This walk-through follows a small designed binder against the chemotaxis phosphatase CheX-like domain-containing protein from Nocardioidaceae.

Target sequence: MTTYSAPDQALVHAAIEQVWGSMLFEAADPWPAGVPAEFETGLQAHIEIRGGWNGRLLLTCDSSVAAQIAGALLGMGPDETVDEPDVHDAVGEVLNVVGGSVKGAIGGSMTLGLPGIRASASPPSTEESLVVSWRGNPVHVQIVPDAVAS

Starting binder sequence: MSEREAKYREIEEKVEEVEARHGDADAELRDEIRRIVEAARATSDPAERRRLMMEAAKKLYILLVRN

The predicted pose of the binder on its target:
């Protein structure tokens, strides 16, 4: 069995930029260095990648940012409320598309799981996350390998 | 113009850009995206409209990365 290296952050960042541009018609810029990328309570989407490399992608953002992603995706105005299930579906689907892009770039016979959502998420550690800026808000993305040897 | 109509037009413009640059590439996918947007415009059911918009967004992404 051949194992592959984890996707690097540059590859994942490019996937995020492509998804934001293609689905939301907006830029996702690098988060400015030295600026805190914090929020109180948010939403985390996760999706598994299986095959030669095994791990997860995580996307975490403030609850209000998650609602904005859903609104932008669905063409809803700022005064329209997006119900929680629609927010979960939209954020999950955005990560599903990011995951598909990353999987395609890795290559090999890999499979992508279904996205899942965790509410009440805190901002992750920045050690292995990349952070993008969207509408002045941080969106954290993490590449988390499965614990193979630990 | 409403936020929804602006979004519909932007989707349609992206489809037209692909058609102009790439001719017959993914013509069936382009037509499917157009049909989904027309259905989203036509429905009065907000839940159906949201489902259609999600579908259009996913298919548009596929179209744009292939072309």
């Amino acid at each position: 069995m051949t194992t592959y290296s984890a996707p690097d952050q540059a590859l994942v960042h490019a996937a995020i930029e492509q998804v934001w541009g293609s689905m939301l018609f907006e830029a996702a810029d690098p988060w400015p260095a030295g600026v805190p990328a914090e929020f109180e309570t948010g939403l985390q989407a996760h999706i598994e990648i299986r095959g030669g490399w095994n791990g997860r992608l995580l996307l975490t953002c403030d609850s209000s940012v998650a609602a904005q992603i859903a609104g932008a995706l669905l063409g809803m105005g700022p005064d329209e409320t997006v119900d929680e299930p629609d927010v979960h579906d939209a954020v999950g689907e955005v990560l599903n598309v990011v995951g598909g892009s990353v999987k395609g770039a890795i290559g090999g016979s890999m499979t992508l799981g279904l996205p899942g959502i965790r509410a009440s998420a805190s901002p992750p550690s920045t050690e292995e996350s990349l952070v993008v800026s969207w509408r002045g808000n941080p969106v954290h993305v993490q590449i988390v390998p499965d614990a193979v040897a630990s | 113009m409403s936020e929804r109509e602006a979004k519909y037009r932007e989707i349609e413009e992206k489809v037209e850009e692909v058609e102009a640059r790439h001719g017959d590439a993914d013509a069936e996918l382009r037509d499917e995206i157009r049909r989904i947007v027309e259905a989203a415009r036509a429905t009065s059911d907000p839940a159906e409209r949201r489902r259609l918009m999600m579908e259009a967004a996913k298919k548009l992404y596929i179209l744009l990365v292939r072309n």

Every structure and every change in binding described here is a computer model's prediction; none of it has been measured in the laboratory.

The first candidate carries two mutations in the binder's first helix, glutamate 10 to isoleucine and lysine 14 to alanine. On the target, the pair is a probable impairment, of plain size. In the starting design, both side chains rest against the target's Phe25, a loop residue. Ile10 still touches Phe25, but Ala14 has no steady contact with the target. Alanine is much shorter than lysine, so lost reach at position 14 may contribute, though the pair can't be separated here. The starting design remains the running best.

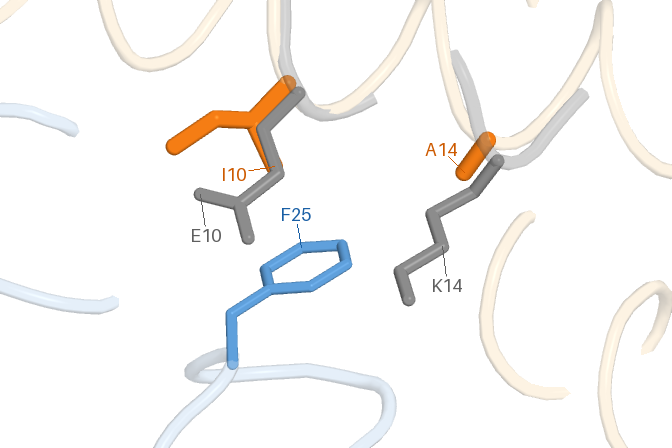
Close-up of glutamate 10 to isoleucine and lysine 14 to alanine beside the target's Phe25, with the old side chains in gray, the new ones in orange and the target's residue in blue. In every panel, a dashed line is a polar contact in that particular model; the description keeps to bonds found in a majority of the models.

The second candidate changes arginine 4 to tyrosine, near the start of helix 1. With this mutation, the binder appears to bind the target less tightly, again by a plain margin in the prediction. Arg4 has two links to the target: a hydrogen bond between its backbone and that of Gly75, and a salt bridge from its side chain to Glu80. Tyr4 isn't placed reliably in the model, so neither link can be counted on. A bulky aromatic ring may simply be hard to accommodate here. The starting design stays the running best.

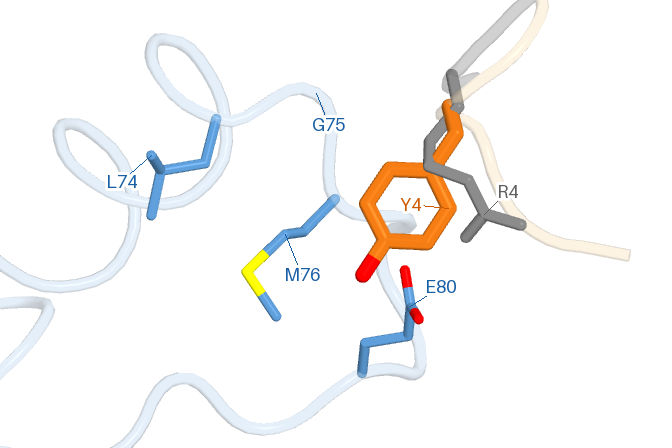
Close-up of arginine 4 to tyrosine, with the target's Leu74, Gly75, Met76 and Glu80.

Next come lysine 7 to methionine, in helix 1, and alanine 57 to serine, in helix 3. Following these two mutations, the binder–target complex shows much impaired predicted binding. The side chain of Lys7 hydrogen-bonds to the target's backbone at Met23 and Ala72, and it also lies against Phe25 and Gly75. Ala57 makes only slight contact with Met23 and Leu73. Neither replacement settles into a dependable position. Methionine can't make lysine's hydrogen bonds, and no secure packing appears in their place, which may explain part of the loss. The share due to Ser57 is unknown, and the running best is unchanged.

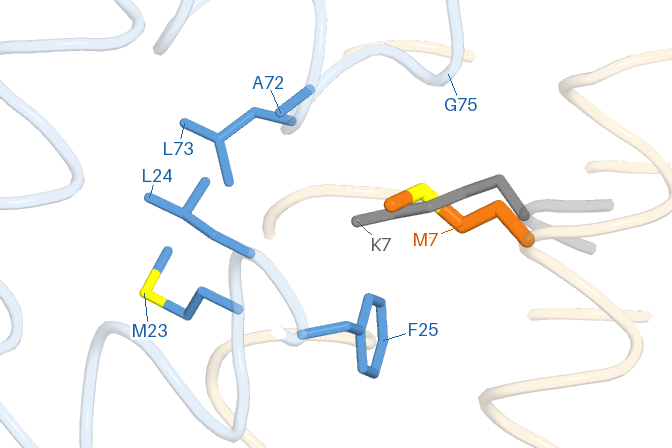
Close-up of lysine 7 to methionine, with the target's Met23, Leu24, Phe25, Ala72, Leu73 and Gly75.

The next candidate has isoleucine 11 to leucine in the binder, also in helix 1. It is likely a poorer binder than the running best, by a plain margin. Ile11 packs against the target's Phe25, and so does Leu11. Elsewhere, the binder's Arg4 now packs against Gly75 and Met54 touches Asp89, while Val65 loses its contact with Gln18. These small shifts don't clearly account for the result. Leucine and isoleucine are equal in size but branch differently, so a poorer fit of shape is a reasonable guess. The starting design is still the one to beat.

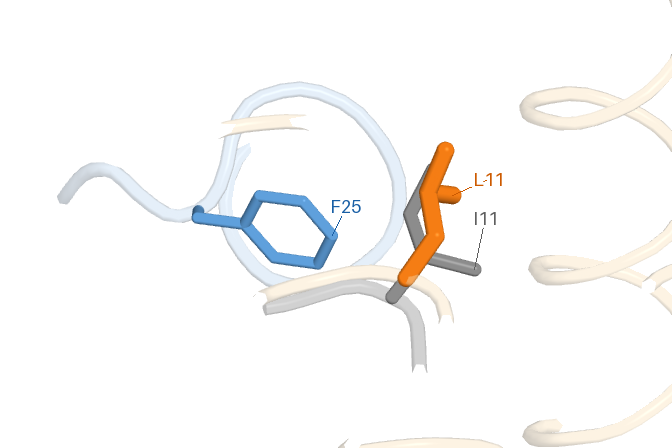
Close-up of isoleucine 11 to leucine beside the target's Phe25.

Position 7 returns with lysine 7 to phenylalanine, this time as a single mutation. On the target, it is a probable impairment, and a large one. The lysine's hydrogen bonds to the backbone of the target's Met23 and Ala72 are gone, and the model finds no reliable placement for Phe7 near Phe25 and Gly75. Although phenylalanine is greasy enough to pack well in many settings, its bulky, rigid ring may not fit this spot. The running best doesn't change.

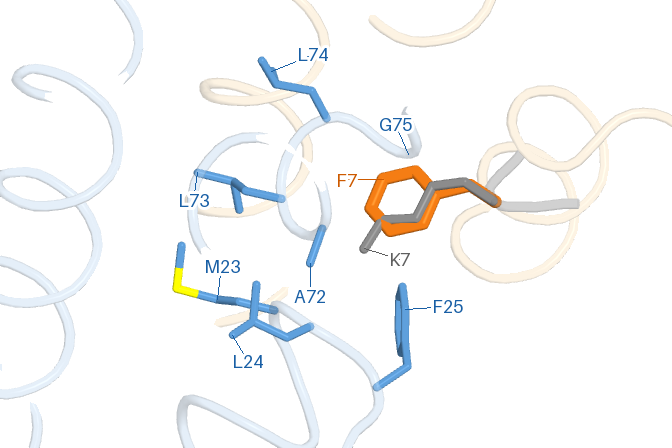
Close-up of lysine 7 to phenylalanine, with the target's Met23, Leu24, Phe25, Ala72, Leu73, Leu74 and Gly75.

Now glutamate 10 to glutamine and lysine 14 to aspartate are tried together. With both mutations, the binder appears to bind the target less tightly, a plain loss in the prediction. Glu10 and Lys14 both lie against the target's Phe25, but neither Gln10 nor Asp14 holds a trustworthy position there. Aspartate is shorter than lysine and carries the opposite charge, so it may offer Phe25 less to pack against. How much each mutation contributes can't be told from this pair, and the starting design stays in place.

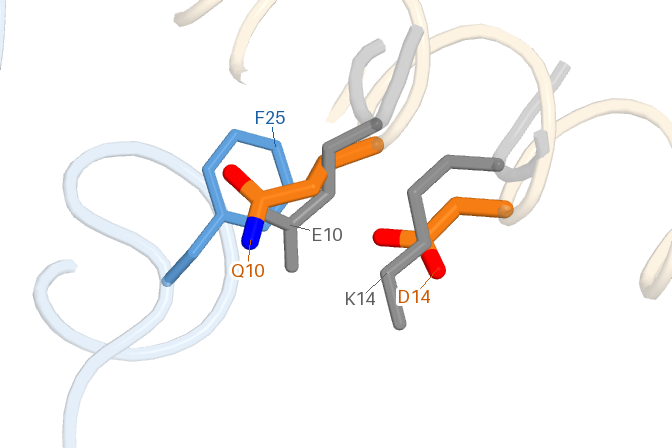
Close-up of glutamate 10 to glutamine and lysine 14 to aspartate beside the target's Phe25.

The following candidate makes lysine 7 to valine. Following this mutation, the binder–target complex shows strongly impaired binding in the model. Once more, the side-chain hydrogen bonds to the backbone of the target's Met23 and Ala72 disappear, and the new residue has no dependable pose against Phe25 or Gly75. Valine is much shorter than lysine and can't hydrogen-bond through its side chain, so it probably can't replace what the lysine provides. The running best is kept.

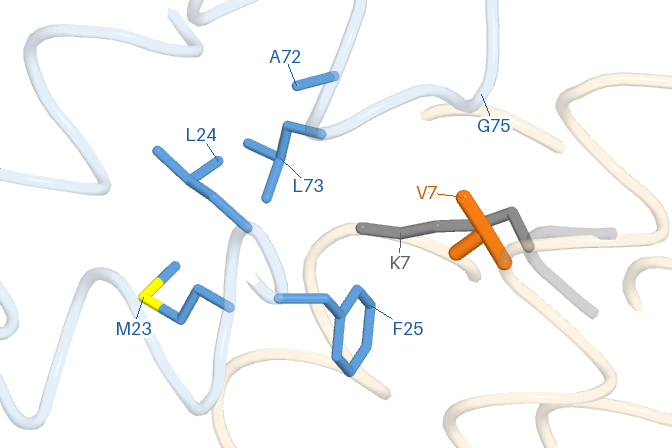
Close-up of lysine 7 to valine, with the target's Met23, Leu24, Phe25, Ala72, Leu73 and Gly75.

Lysine 7 to leucine is the next mutation in the binder. It is likely on par with the running best. Leu7 gives up the hydrogen bonds to the target's Met23 and Ala72, but unlike the other replacements seen so far at this position, it is placed with confidence. It packs against Phe25, Leu74 and Gly75. The added greasy contact with Leu74 may roughly compensate for the lost hydrogen bonds. Since a tie isn't a gain, Lys7 is retained and the starting design carries on.

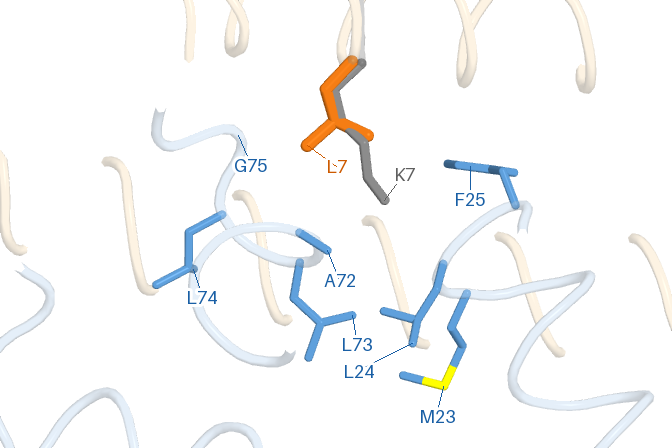
Close-up of lysine 7 to leucine, with the target's Met23, Leu24, Phe25, Ala72, Leu73, Leu74 and Gly75.

Attention moves to helix 3, with arginine 50 to lysine. On the target, this is a probable improvement, and a large one. Arg50 packs against the target's Leu74 and Asp86 and forms a salt bridge with Asp86. Lys50 keeps all of that, because it is also positively charged, and adds a contact with Met76. The slimmer end of lysine may sit more comfortably among these neighbors, though one extra contact seems a modest explanation for so large a predicted gain. This design becomes the running best, so Lys50 is carried forward.

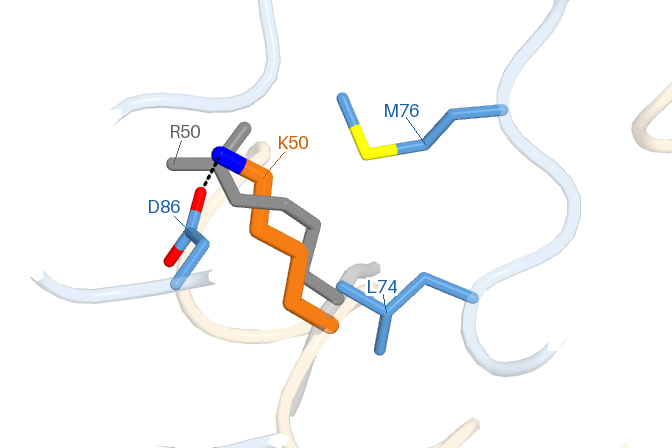
Close-up of arginine 50 to lysine, with the target's Leu74, Met76 and Asp86.

On this new background, glutamate 10 to leucine is tried alone. With it, the binder appears to bind the target less tightly, by a plain predicted margin. Leu10 still packs against the target's Phe25, just as Glu10 does. Farther away, the binder's Met54 loses its contact with Ala90, and Tyr61 loses Met23. The local contact therefore doesn't explain the drop. Leucine lacks glutamate's negative charge, which may matter, although the model shows no target partner for that charge. The Lys50 design remains the running best.

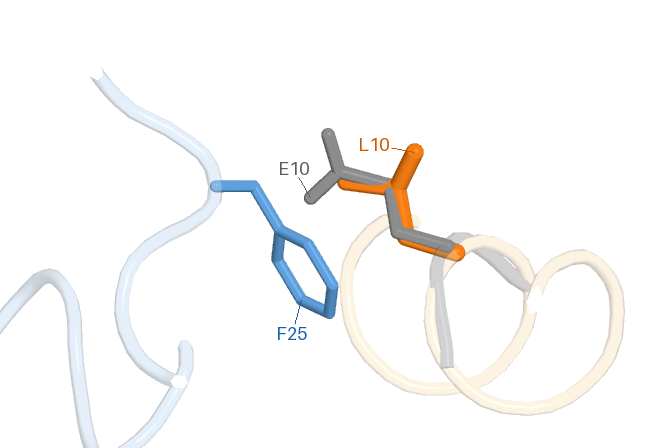
Close-up of glutamate 10 to leucine beside the target's Phe25.

The next candidate combines lysine 7 to leucine with leucine 60 to histidine, the latter in helix 3. Following the two mutations, the binder–target complex shows much impaired predicted binding. Leu60 normally packs against the target's Phe25, but His60 has no reliable placement, and this time neither does Leu7. Leucine at position 7 was about neutral by itself in the starting design, so suspicion falls on His60, whose polar ring may suit the greasy Phe25 poorly. That comparison crosses two backgrounds, so it remains an inference. The running best stands.

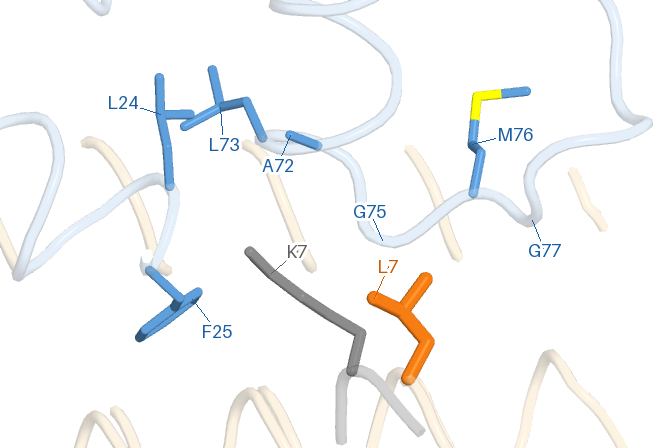
Close-up of lysine 7 to leucine, with the target's Leu24, Phe25, Ala72, Leu73, Gly75, Met76 and Gly77.

Two helix 3 mutations follow: lysine 50 back to arginine, and leucine 64 to valine in the binder. The result is likely a much poorer binder than the running best. Arg50 keeps the salt bridge with the target's Asp86 and the contact with Leu74 but loses Met76. Val64 still touches Ser22, as Leu64 does. There are even new contacts, from the binder's Ala57 to Met23 and a hydrogen bond from Tyr61 to Ser101. The return of arginine fits the earlier advantage of lysine at position 50, but any effect of Val64 is hidden. The design with Lys50 and Leu64 is kept.

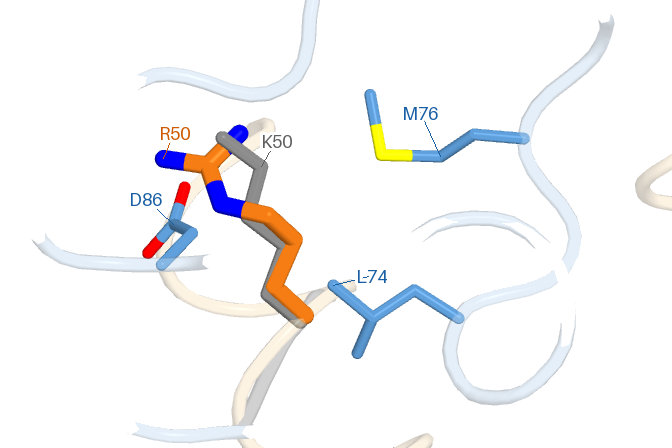
Close-up of lysine 50 to arginine, with the target's Leu74, Met76 and Asp86.

Tyrosine 61 to phenylalanine, farther along helix 3, is tested next. On the target, it is a probable wash. Tyr61 packs against the target's Gln18, Val19, Ser22, Met23 and Val97, and Phe61 touches the same five residues. The only thing removed is the hydroxyl group, which makes no hydrogen bond to the target in the running best, so losing it may cost little. Tyrosine stays, and the running best is unchanged.

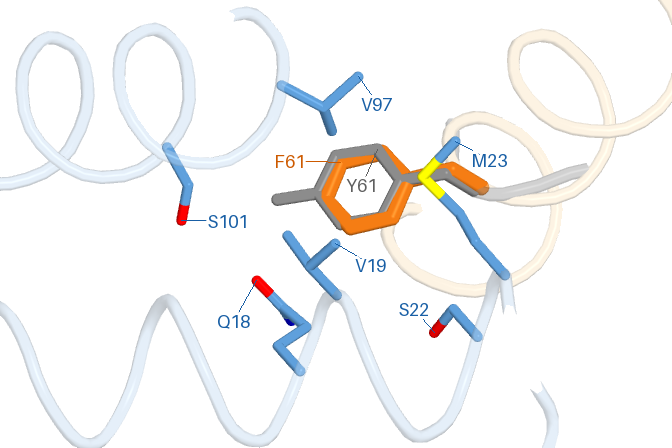
Close-up of tyrosine 61 to phenylalanine, with the target's Gln18, Val19, Ser22, Met23, Val97 and Ser101.

Back in helix 1, the next candidate pairs glutamate 3 to leucine with lysine 7 to phenylalanine. With this pair, the binder appears to bind the target far less tightly in the prediction. Glu3 lies against the target's Met76 and Gly77, while Lys7 supplies its familiar hydrogen bonds to the backbone of Met23 and Ala72. Neither new side chain is confidently positioned. Phenylalanine at position 7 was already very costly alone in the starting design, so it may account for much of this loss; what Leu3 does remains unclear. The running best holds.

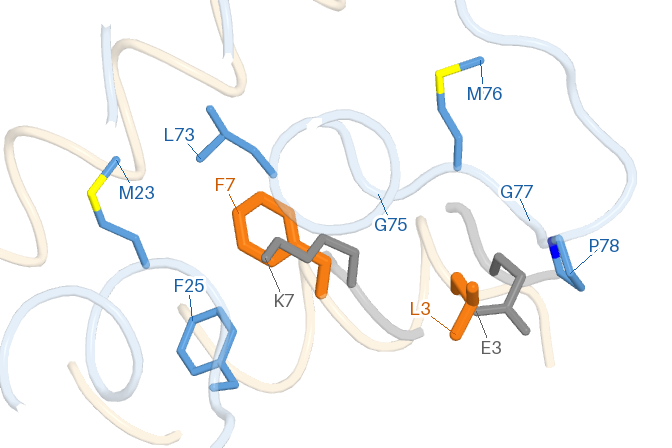
Close-up of lysine 7 to phenylalanine and glutamate 3 to leucine, with the target's Met23, Phe25, Leu73, Gly75, Met76, Gly77 and Pro78.

Position 61 is revisited with tyrosine 61 to leucine. Following this mutation, the binder–target complex shows strongly impaired binding, as modelled. Where Tyr61 reaches five target residues, Gln18, Val19, Ser22, Met23 and Val97, Leu61 has no dependable contact with any of them. Leucine is greasy but has no aromatic ring, and phenylalanine, which has one, was neutral here. The ring, more than greasiness alone, is therefore probably what this site uses. Tyr61 is kept.

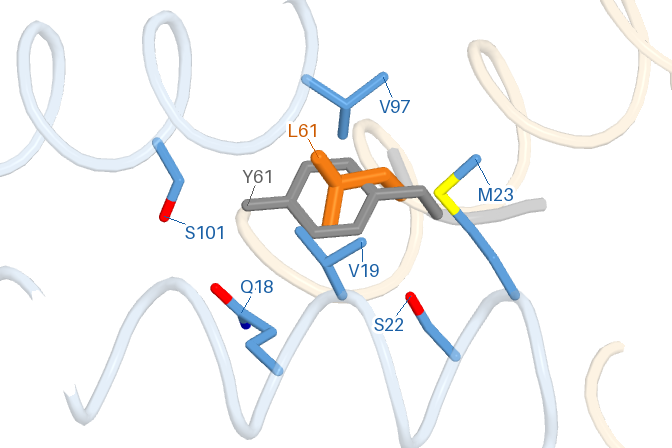
Close-up of tyrosine 61 to leucine, with the target's Gln18, Val19, Ser22, Met23, Val97 and Ser101.

Tyrosine 61 to histidine is the next mutation in the binder. This candidate is likely a better binder than the running best, by a plain margin. His61 still packs against the target's Gln18, Met23 and Val97. It gives up Val19, and its packing against Ser22 is replaced by a hydrogen bond. Histidine is both aromatic and polar, so it may keep the useful ring while satisfying the serine. The design with Lys50 and His61 becomes the running best.

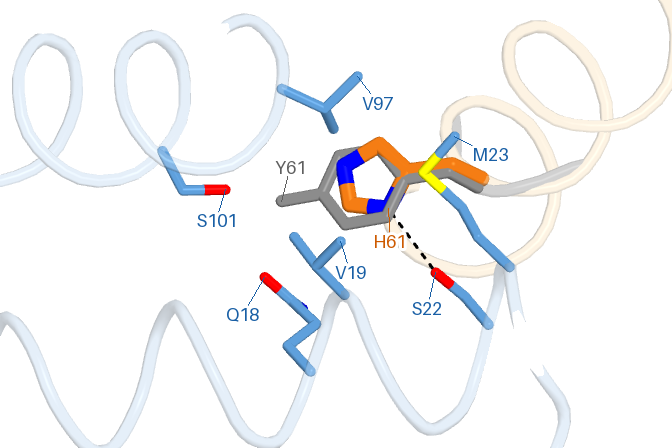
Close-up of tyrosine 61 to histidine, with the target's Gln18, Val19, Ser22, Met23, Val97 and Ser101.

Two neighbors at the start of helix 1 now change together, glutamate 3 to alanine and arginine 4 to alanine. On the target, the pair is a probable improvement, again a plain one. Ala3 keeps contact with the target's Met76 but not Gly77. Ala4 loses the salt bridge with Glu80 yet retains the hydrogen bond to Gly75, which runs backbone to backbone and so doesn't need the arginine side chain. In helix 3, the binder's Arg49 gains a side-chain hydrogen bond to the backbone of Leu74, which may help offset the lost salt bridge. The two alanines can't be credited separately, but both are carried forward in the new running best.

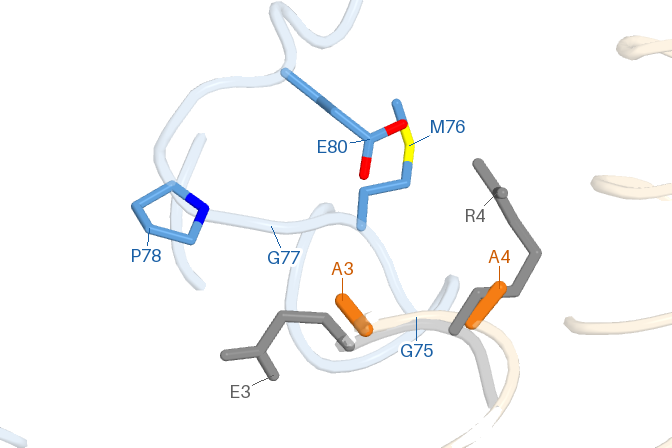
Close-up of glutamate 3 to alanine and arginine 4 to alanine, with the target's Gly75, Met76, Gly77, Pro78 and Glu80.

The next candidate restores the original residue at position 3, alanine 3 to glutamate, and adds lysine 7 to arginine. With these mutations, the binder appears to bind the target less tightly, a plain loss in the prediction. On paper, the local contacts grow: Glu3 regains Gly77, and Arg7 keeps lysine's hydrogen bonds to the backbone of Met23 and Ala72 while adding one to Leu73. The only listed loss is the binder's Met54 touching Asp89. Contacts alone don't explain the decline, and the blame can't be divided between the two mutations. Ala3 and Lys7 are retained.

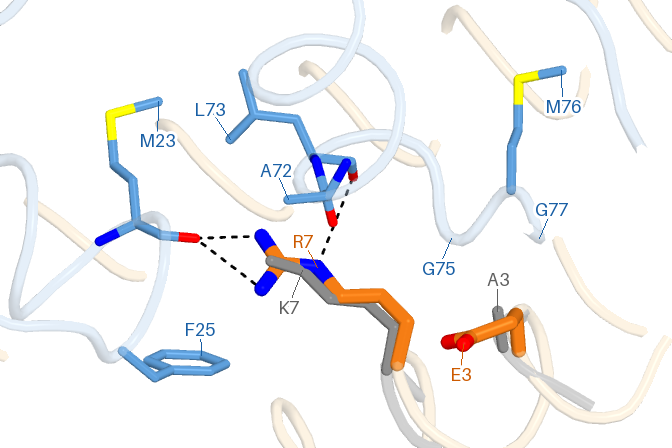
Close-up of lysine 7 to arginine and alanine 3 to glutamate, with the target's Met23, Phe25, Ala72, Leu73, Gly75, Met76 and Gly77.

The overall best is therefore the design with Ala3, Ala4, Lys50 and His61, predicted to be a far better binder than the starting design.

Final binder sequence: MSAAEAKYREIEEKVEEVEARHGDADAELRDEIRRIVEAARATSDPAERKRLMMEAAKKLHILLVRN

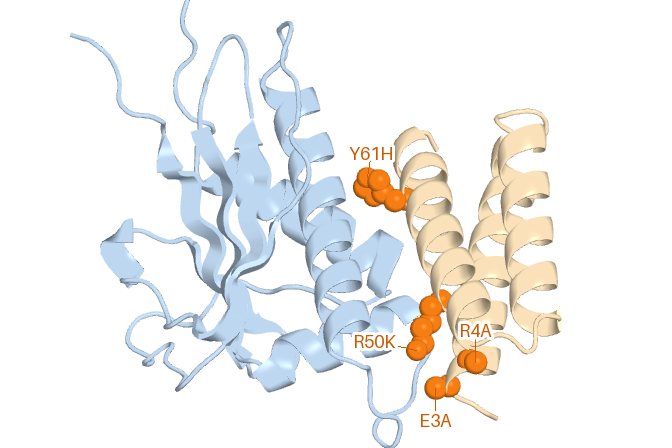
The whole final complex, with the target in pale blue, the binder in pale orange and the side chains that differ from the start shown as orange spheres.

Taken together, the predictions favor a binder that meets this target with two helices. In helix 1, position 7 is the most sensitive site tested. It wants lysine, whose side chain can hydrogen-bond to the backbone of the target's Met23 and Ala72 while resting on Phe25. Leucine is a workable substitute in the starting design, but valine and phenylalanine are best avoided; methionine and arginine also appear in weaker candidates, though only alongside other mutations.

Around the target's Phe25, the predictions favor keeping Glu10, Ile11, Lys14 and Leu60. Leucine does worse than the original residue at both 10 and 11, even though it still touches Phe25, so contact alone is a poor guide. The case for Lys14 and Leu60 is less certain, because their replacements were never tested alone. At positions 3 and 4, small alanines are favored as a pair, and a bulky tyrosine at 4 is not.

In helix 3, position 50 wants a positive charge facing the target's Asp86, and lysine is strongly preferred to arginine. Position 61 wants an aromatic ring among the target's Gln18, Met23 and Val97. Histidine, which can also hydrogen-bond to Ser22, is favored over tyrosine, phenylalanine does about as well as tyrosine, and leucine should be avoided. Lys58, which forms a salt bridge with the target's Glu93, and Met53 and Met54, which pack nearby, also belong to the final interface, but no mutation has tested them.